The target is a SmpA/OmlA domain-containing lipoprotein from the Telluria group of bacteria. Its binding site combines strands rich in aromatic residues with neighboring loops and helices.

Target sequence: MMRKLTAILLAGALLTACGMPQIHHTQLTALDKGLAPPDVVARLKLEPSVIHNAQADGRTFEFYQYRMNNGMQTDQYLIVFEGAKLVYWGYLDELRKHPDKALAAAAGQVASAVLAVR

Starting minibinder, 70 residues: NKLYIIYIFIYINIKTIKKNKKDLKIFDKQAKEQGMSKKGRKRERKNYIISMLMMLLKQILLQIIIIELL

Predicted starting complex, target first:
């Protein structure tokens, strides 16, 4: 009785552990540079929470924002497209200081909107 | 009966660990190719390892639950 009740409670807790829609770091190995936005969504199996656009140095970037969960905490995460092709992904603060200055500038332009998302 | 199910689960866990090691190498390569800072790569790698361990823990907990229900 006690062992089966404990097992049922553990199973229930595991099934209810999912909160808001989110991705996990282990899904990132399915991504390859050059993927189109629909292909990225298909491989992550989730639509972005927010889509941002920015232009810097004559280049246009599209940012797909996701909730990223490592099993312990959730952070905002960005998937970056240029010319409808996947070029980068990472956290906002890393993208803002990225060696590609146009990307870093574009990330800076969307930073307030990214941080405003819960 | 429980014993051979436990052996099957141990085999599955070993396969999962081997797959996770391969995937971590892919992840490390991808992070370098993106031009991330050294601190950024360490953060990404740490979070990736945590994600892999948490998924493995869930797998093991589900296996224990299945054994208890048998």
């Amino acid at each position: 009785m006690m062992r089966k009740l404990t097992a049922i409670l553990l199973a229930g807790a595991l099934l209810t552990a999912c909160g808001m829609p989110q991705i996990h770091h282990t899904q990132l190995t399915a991504l390859d540079k050059g993927l189109a936005p629909p292909d990225v969504v298909a491989r992550l199996k989730l639509e972005p929470s927010v889509i941002h656009n920015a232009q810097a140095d004559g280049r246009t970037f599209e940012f797909y924002q996701y909730r990223m969960n490592n099993g312990m905490q959730t952070d905002q995460y960005l998937i970056v497209f240029e010319g409808a092709k996947l070029v980068y992904w990472g956290y906002l603060d890393e993208l803002r200081k990225h060696p590609d200055k146009a990307l870093a500038a574009a990330a800076g332009q969307v930073a307030s909107a990214v941080l405003a998302v819960r | 009966n429980k014993l051979y199910i436990i052996y099957i689960f141990i085999y599955i866990n070993i396969k999962t660990i081997k797959k996770n090691k391969k995937d971590l190498k892919i992840f490390d390569k991808q992070a370098k190719e993106q031009g991330m800072s050294k601190k950024g790569r360490k953060r990404e790698r740490k979070n990736y390892i945590i994600s892999m361990l948490m998924m493995l823990l869930k797998q093991i907990l589900l296996q224990i639950i299945i054994i208890e229900l048998l």

Every structure and every change in binding described here comes from computation, not measurement. Mutations are always in the binder, and each mutant is compared with the parent sequence, the best design up to that point.

## Mutant 1

What do K39E and Y48L do, when binder Lys39 only grazes target Glu94 and binder Tyr48 rests against target His25, Thr26 and Thr29?

Predicted binding is much stronger, and both mutations are kept. Leu48 still covers target His25 and Thr26, Glu39 has no steady partner, and binder Gln30 gains a hydrogen bond to the backbone of target Leu28. The smaller leucine may let the binder settle closer, though neither mutation is tested alone.

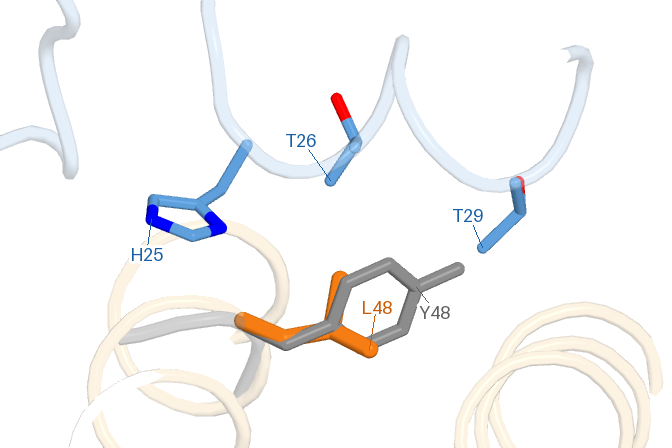
Y48L beside target His25, Thr26 and Thr29, with the old side chain gray, the new one orange and target residues blue. These views use one predicted model apiece and draw its polar contacts as dashes; some don't hold up in repeat predictions, and the text doesn't count them.

## Mutant 2

Binder Gln30 hydrogen-bonds to the target backbone at Leu28 and Leu31, and binder Glu44 to target Tyr77. What follows from Q30E and E44S?

The modelled interface deteriorates sharply, and the binder cannot be placed reliably. Glutamate lacks glutamine's hydrogen-bond donor and serine has little reach, so either could be responsible.

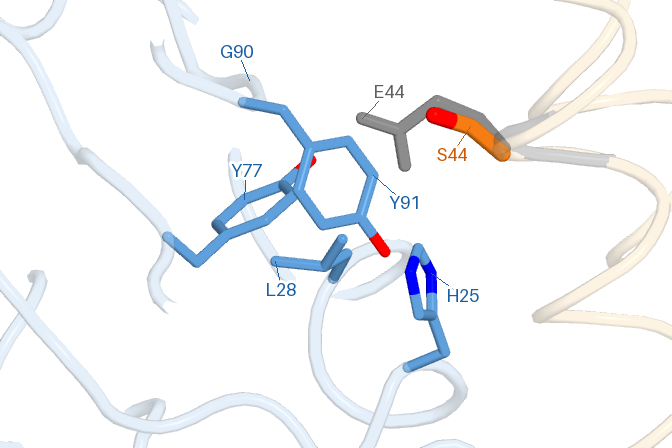
E44S, overlaid on the parent's pose, near target His25, Tyr77 and Tyr91.

## Mutant 3

How do Q30L and Q34V fare, replacing two glutamines that bond to the target backbone and lean on target Trp89?

The mutant is predicted to bind far more weakly. Both new side chains still touch Trp89 but cannot hydrogen-bond, suggesting that packing alone is insufficient here.

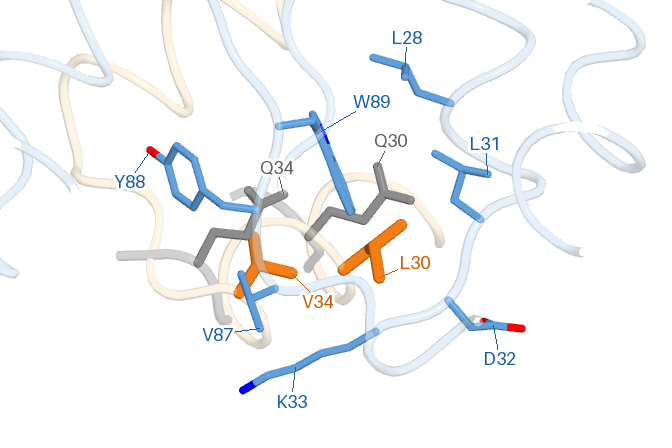
Q30L and Q34V with target Leu28, Leu31, Lys33, Tyr88 and Trp89.

## Mutant 4

Binder Glu44 bonds to target Tyr77 and also lies against target Tyr91. What happens when E44G removes its side chain?

The mutation is expected to hurt. Gly44 merely brushes target His25; the lost tyrosine contacts and glycine's poor helix propensity probably both contribute.

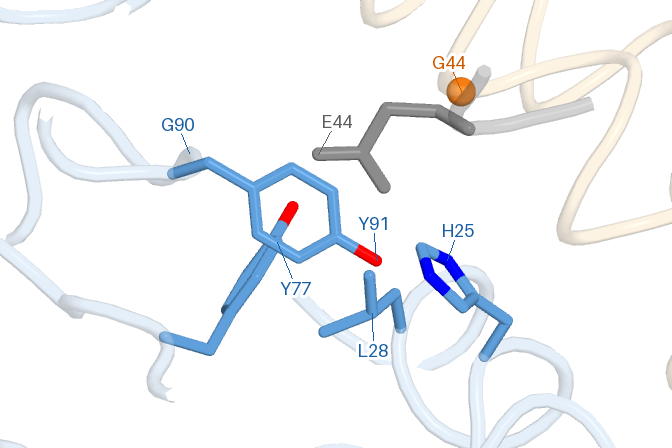
E44G with target His25, Tyr77 and Tyr91.

## Mutant 5

What does Q30I do alone, at the glutamine that bonds to target Leu28 and Leu31?

Predicted binding is much weaker. Ile30 keeps contact with target Trp89 but loses both backbone hydrogen bonds, which points to the amide as the valuable feature.

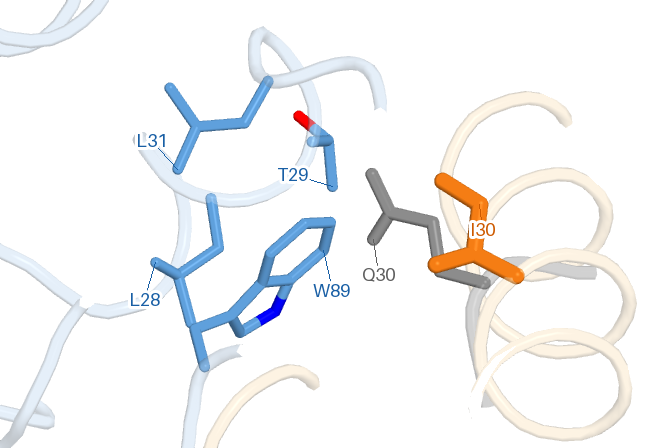
Q30I with target Leu28, Leu31 and Trp89.

## Mutant 6

Binder Gly40 skims target Glu94, Glu44 bonds to target Tyr77, and Asn47 bonds to target Asn70 and Tyr91. What comes of G40K, E44L and N47Q?

The mutant is predicted to bind much more weakly, with no dependable pose. Leucine cannot make the bond to Tyr77, a plausible cause, but the three effects cannot be separated.

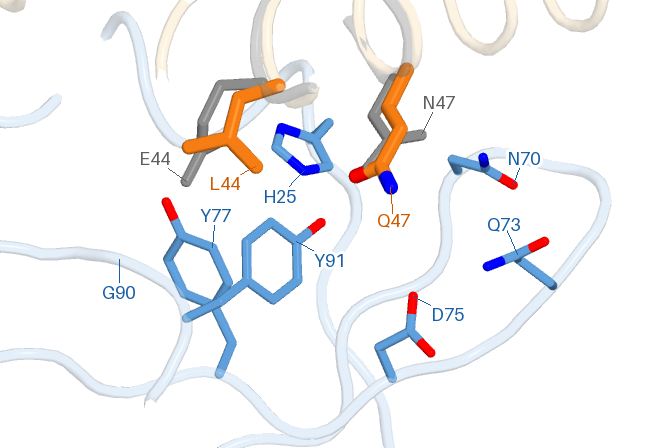
E44L and N47Q, overlaid on the parent's pose, near target Asn70, Tyr77 and Tyr91.

## Mutant 7

What about S51L, K58R and L70A? Binder Ser51 shares a backbone hydrogen bond with target Asn70, Lys58 has no steady partner, and Leu70 grazes target Lys4.

The modelled interface deteriorates greatly. Leu51 meets target His24 and His25 instead of Asn70, which binder Ile50 also loses; Arg58 and Ala70 make little or no contact. Bulk at position 51 may push that target loop away.

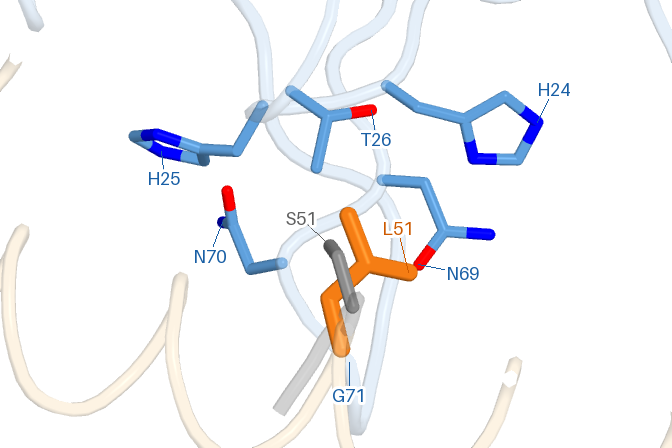
S51L with target His24, His25 and Asn70.

## Mutant 8

Does K58M matter, given that binder Lys58 makes no lasting target contact?

Predicted binding is weaker, even though Met58 now rests on target Leu14. The contacts do not explain this result.

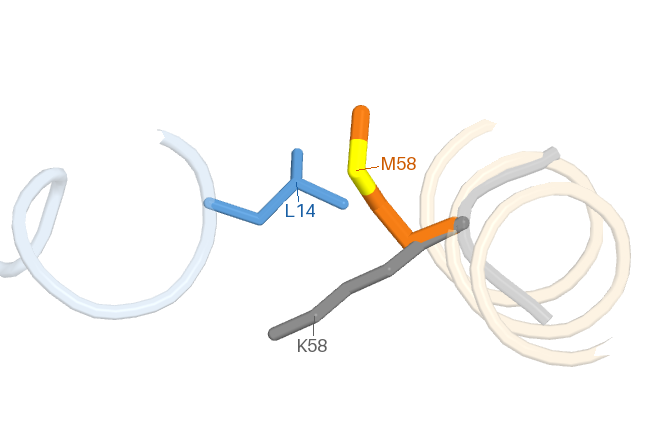
K58M with target Leu14.

## Mutant 9

Binder Asp23 touches target Thr29, Lys38 has no steady partner, and Ile50 lies against target Asn70 and Met72. What is the effect of D23M, K38E and I50R?

The mutant is predicted to bind more tightly and becomes the parent sequence. Met23 spans target Thr26 and Thr29, while Arg50 bonds to the backbone of target Asn70 and lies along Gly71 and Met72; Glu38 stays unengaged. Together these gains apparently outweigh the bonds that binder Asn47 and Ser51 lose to Asn70.

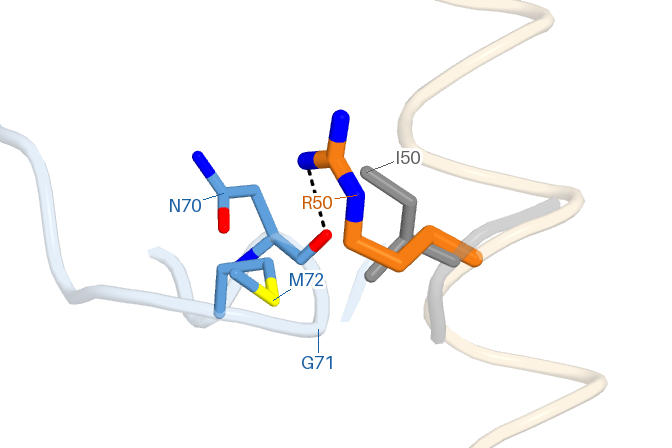
I50R with target Asn70, Gly71 and Met72.

## Mutant 10

How do E33A, L48Y and L70H fare? Binder Leu48 covers target His25 and Thr26, while binder Glu33 and Leu70 only brush the target.

Predicted binding is far weaker. Tyr48 reaches target Thr29 again and Ala33's backbone bonds to target Lys33, but binder Met23 loses target Thr26. His70 remains peripheral. Crowding by the tyrosine ring would be consistent with mutant 1.

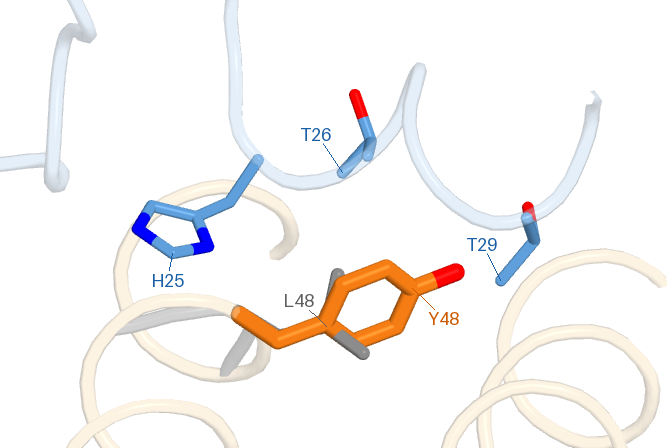
L48Y with target His25, Thr26 and Thr29.

## Mutant 11

Binder Gln30 bonds to target Leu28 and Leu31, and binder Glu68 pairs with target Arg3. What do Q30R and E68D bring?

The pair is expected to hurt. Arg30 bonds to the target backbone at Thr29 and Leu31 and forms a salt bridge with target Asp32, while Asp68 retains Arg3. The bond to Leu28 disappears, as does binder Gln34's to target Trp89, so arginine may be too long for this spot.

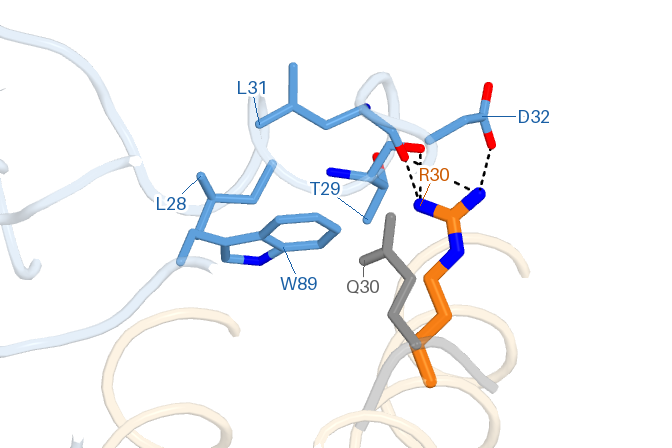
Q30R with target Leu28, Thr29, Leu31 and Asp32.

## Mutant 12

What happens with L48F and S51A, where leucine sits on target His25 and Thr26 and serine now bonds to the backbone of target Asn69?

The modelled interface deteriorates markedly. Phe48 adds target Thr29, as tyrosine does, and Ala51 makes only faint contacts. The ring, the missing hydroxyl or both could be at fault.

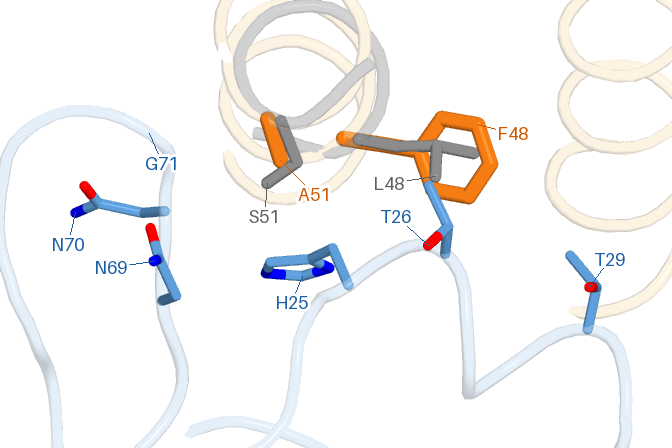
L48F and S51A with target His25, Thr26, Thr29 and Asn69.

## Mutant 13

Binder Glu33 skims target Lys33, Leu48 covers target His25 and Thr26, and Glu68 pairs with target Arg3. What follows from E33N, L48R and E68Q?

Predicted binding is much weaker, and no trustworthy pose emerges. Putting a charge into a packing position while removing one from a salt bridge may account for it.

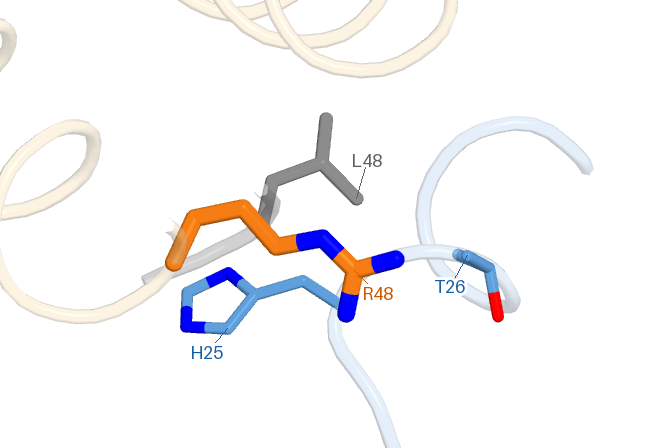
L48R with target His25 and Thr26.

## Mutant 14

Binder Gly40 scarcely reaches target Glu94. What does G40Q change?

The modelled interface improves, and the mutation joins the parent sequence. Gln40 hydrogen-bonds to target Tyr88 and the Trp89 backbone, and lies against Glu94. Binder Met36 gains target Trp89 and binder Arg43 pairs with Glu94, although binder Gln34 and Ser37 each lose a hydrogen bond. Glutamine seems to fill a gap lined with polar partners.

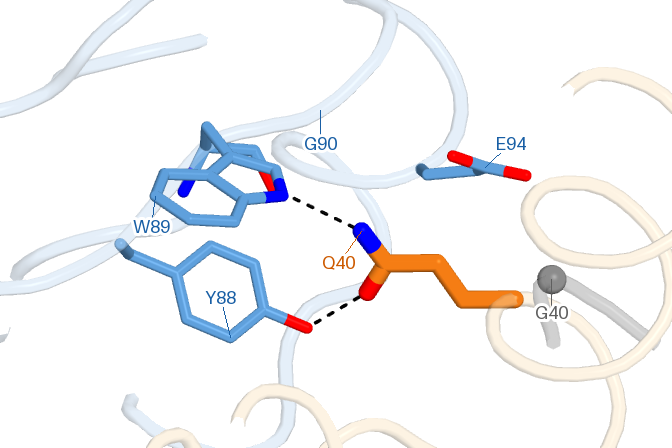
G40Q with target Tyr88, Trp89 and Glu94.

## Mutant 15

How do Q40R and E44D fare, when binder Gln40 bonds to target Tyr88 and Trp89, and binder Glu44 now bonds to target His25 and Tyr77?

The mutant is predicted to bind far more weakly. Arg40 keeps glutamine's contacts and adds a salt bridge to target Glu94, but Asp44 loses both bonds while staying near Glu94's like charge. The shorter acid is the likelier cause.

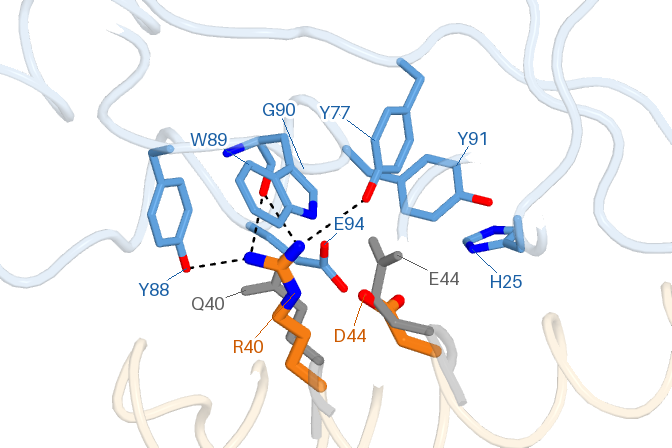
Q40R and E44D with target His25, Tyr77, Tyr88 and Glu94.

## Mutant 16

Binder Met36 leans on target Trp89, Glu39 now pairs with target Lys97, and Arg50 bonds to target Asn70. What results from M36S, E39D and R50K?

These mutations are expected to hurt badly. All three interactions vanish, probably because each replacement has less reach, but their individual costs are unknown.

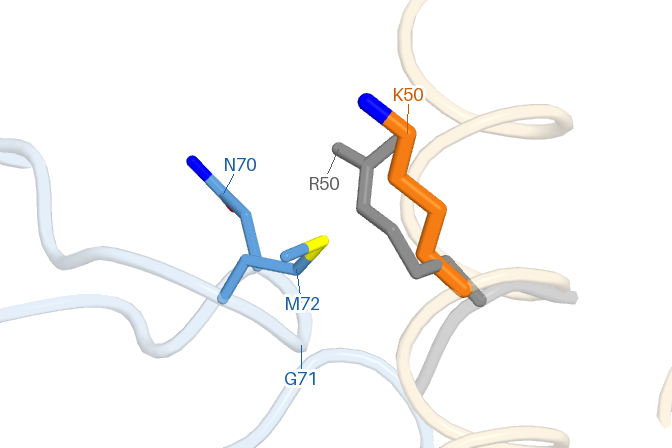
R50K with target Asn70, Gly71 and Met72.

## Mutant 17

What about K19E, M52I and L57I? Binder Met52 brushes target Thr26, and binder Lys19 and Leu57 have no steady partners.

Predicted binding is essentially unchanged, and the parent sequence stays. The replacements are equally peripheral, which likely explains the tolerance.

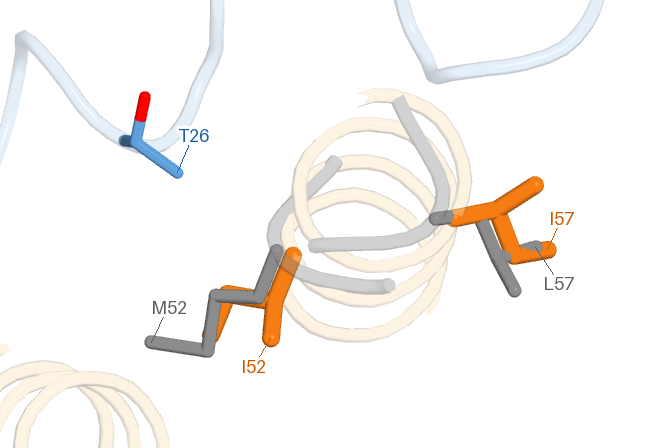
M52I and L57I with target Thr26.

## Mutant 18

Binder Glu44 bonds to target His25 and Tyr77, Leu48 covers target His25 and Thr26, and Ile65 meets target Ala7, Leu10 and Ala11. What do E44D, L48F and I65V do?

The modelled interface deteriorates sharply. Asp44 keeps the Tyr77 bond but not the His25 bond, Phe48 adds target Thr29, and Val65 loses Ala11. E44D and L48F both appear in earlier setbacks, making them suspects, though neither is isolated.

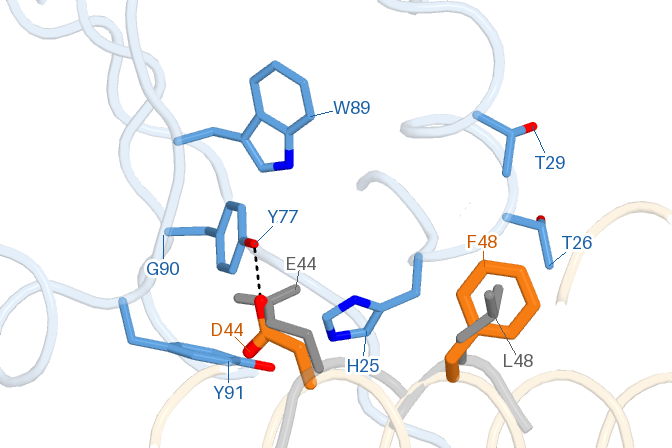
E44D and L48F with target His25, Thr26, Thr29 and Tyr77.

## What the target wants

The best design is mutant 14, carrying D23M, K38E, K39E, G40Q, Y48L and I50R. It is predicted to bind much more tightly than the starting design.

Final sequence: NKLYIIYIFIYINIKTIKKNKKMLKIFDKQAKEQGMSEEQRKRERKNLIRSMLMMLLKQILLQIIIIELL

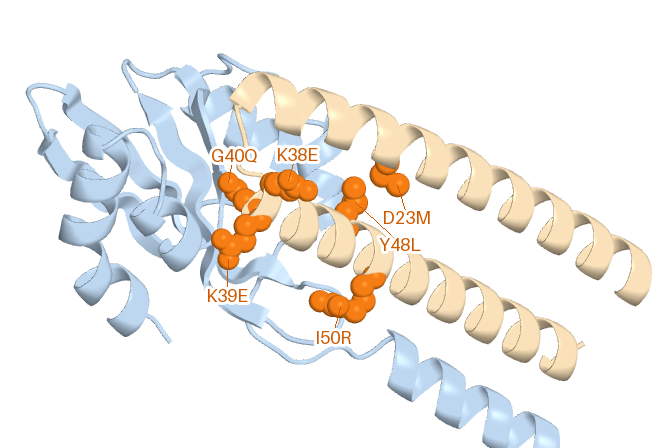
The final complex, with the target pale blue, the binder pale orange and side chains that differ from the start as orange spheres.

The predictions favor polar side chains that reach the target's backbone and tyrosines. Single mutations give the clearest support to binder Gln30, Gln40 and Glu44. Combined mutations suggest a preference for leucine at binder position 48, methionine at 23 and 36, arginine at 50 and serine at 51. Around these, binder Gln34 packs against target Tyr88 and Trp89, binder Asn47 bonds to target Tyr91, and binder Ile65 covers a nonpolar stretch of target helix. Binder Glu39, Arg43 and Glu68 supply salt bridges.

The predictions disfavor a hydrophobic residue at 30, a shortened side chain at 44 and, less certainly, an aromatic or charged one at 48. They tend to reward preserving well-placed hydrogen bonds over simply adding contacts.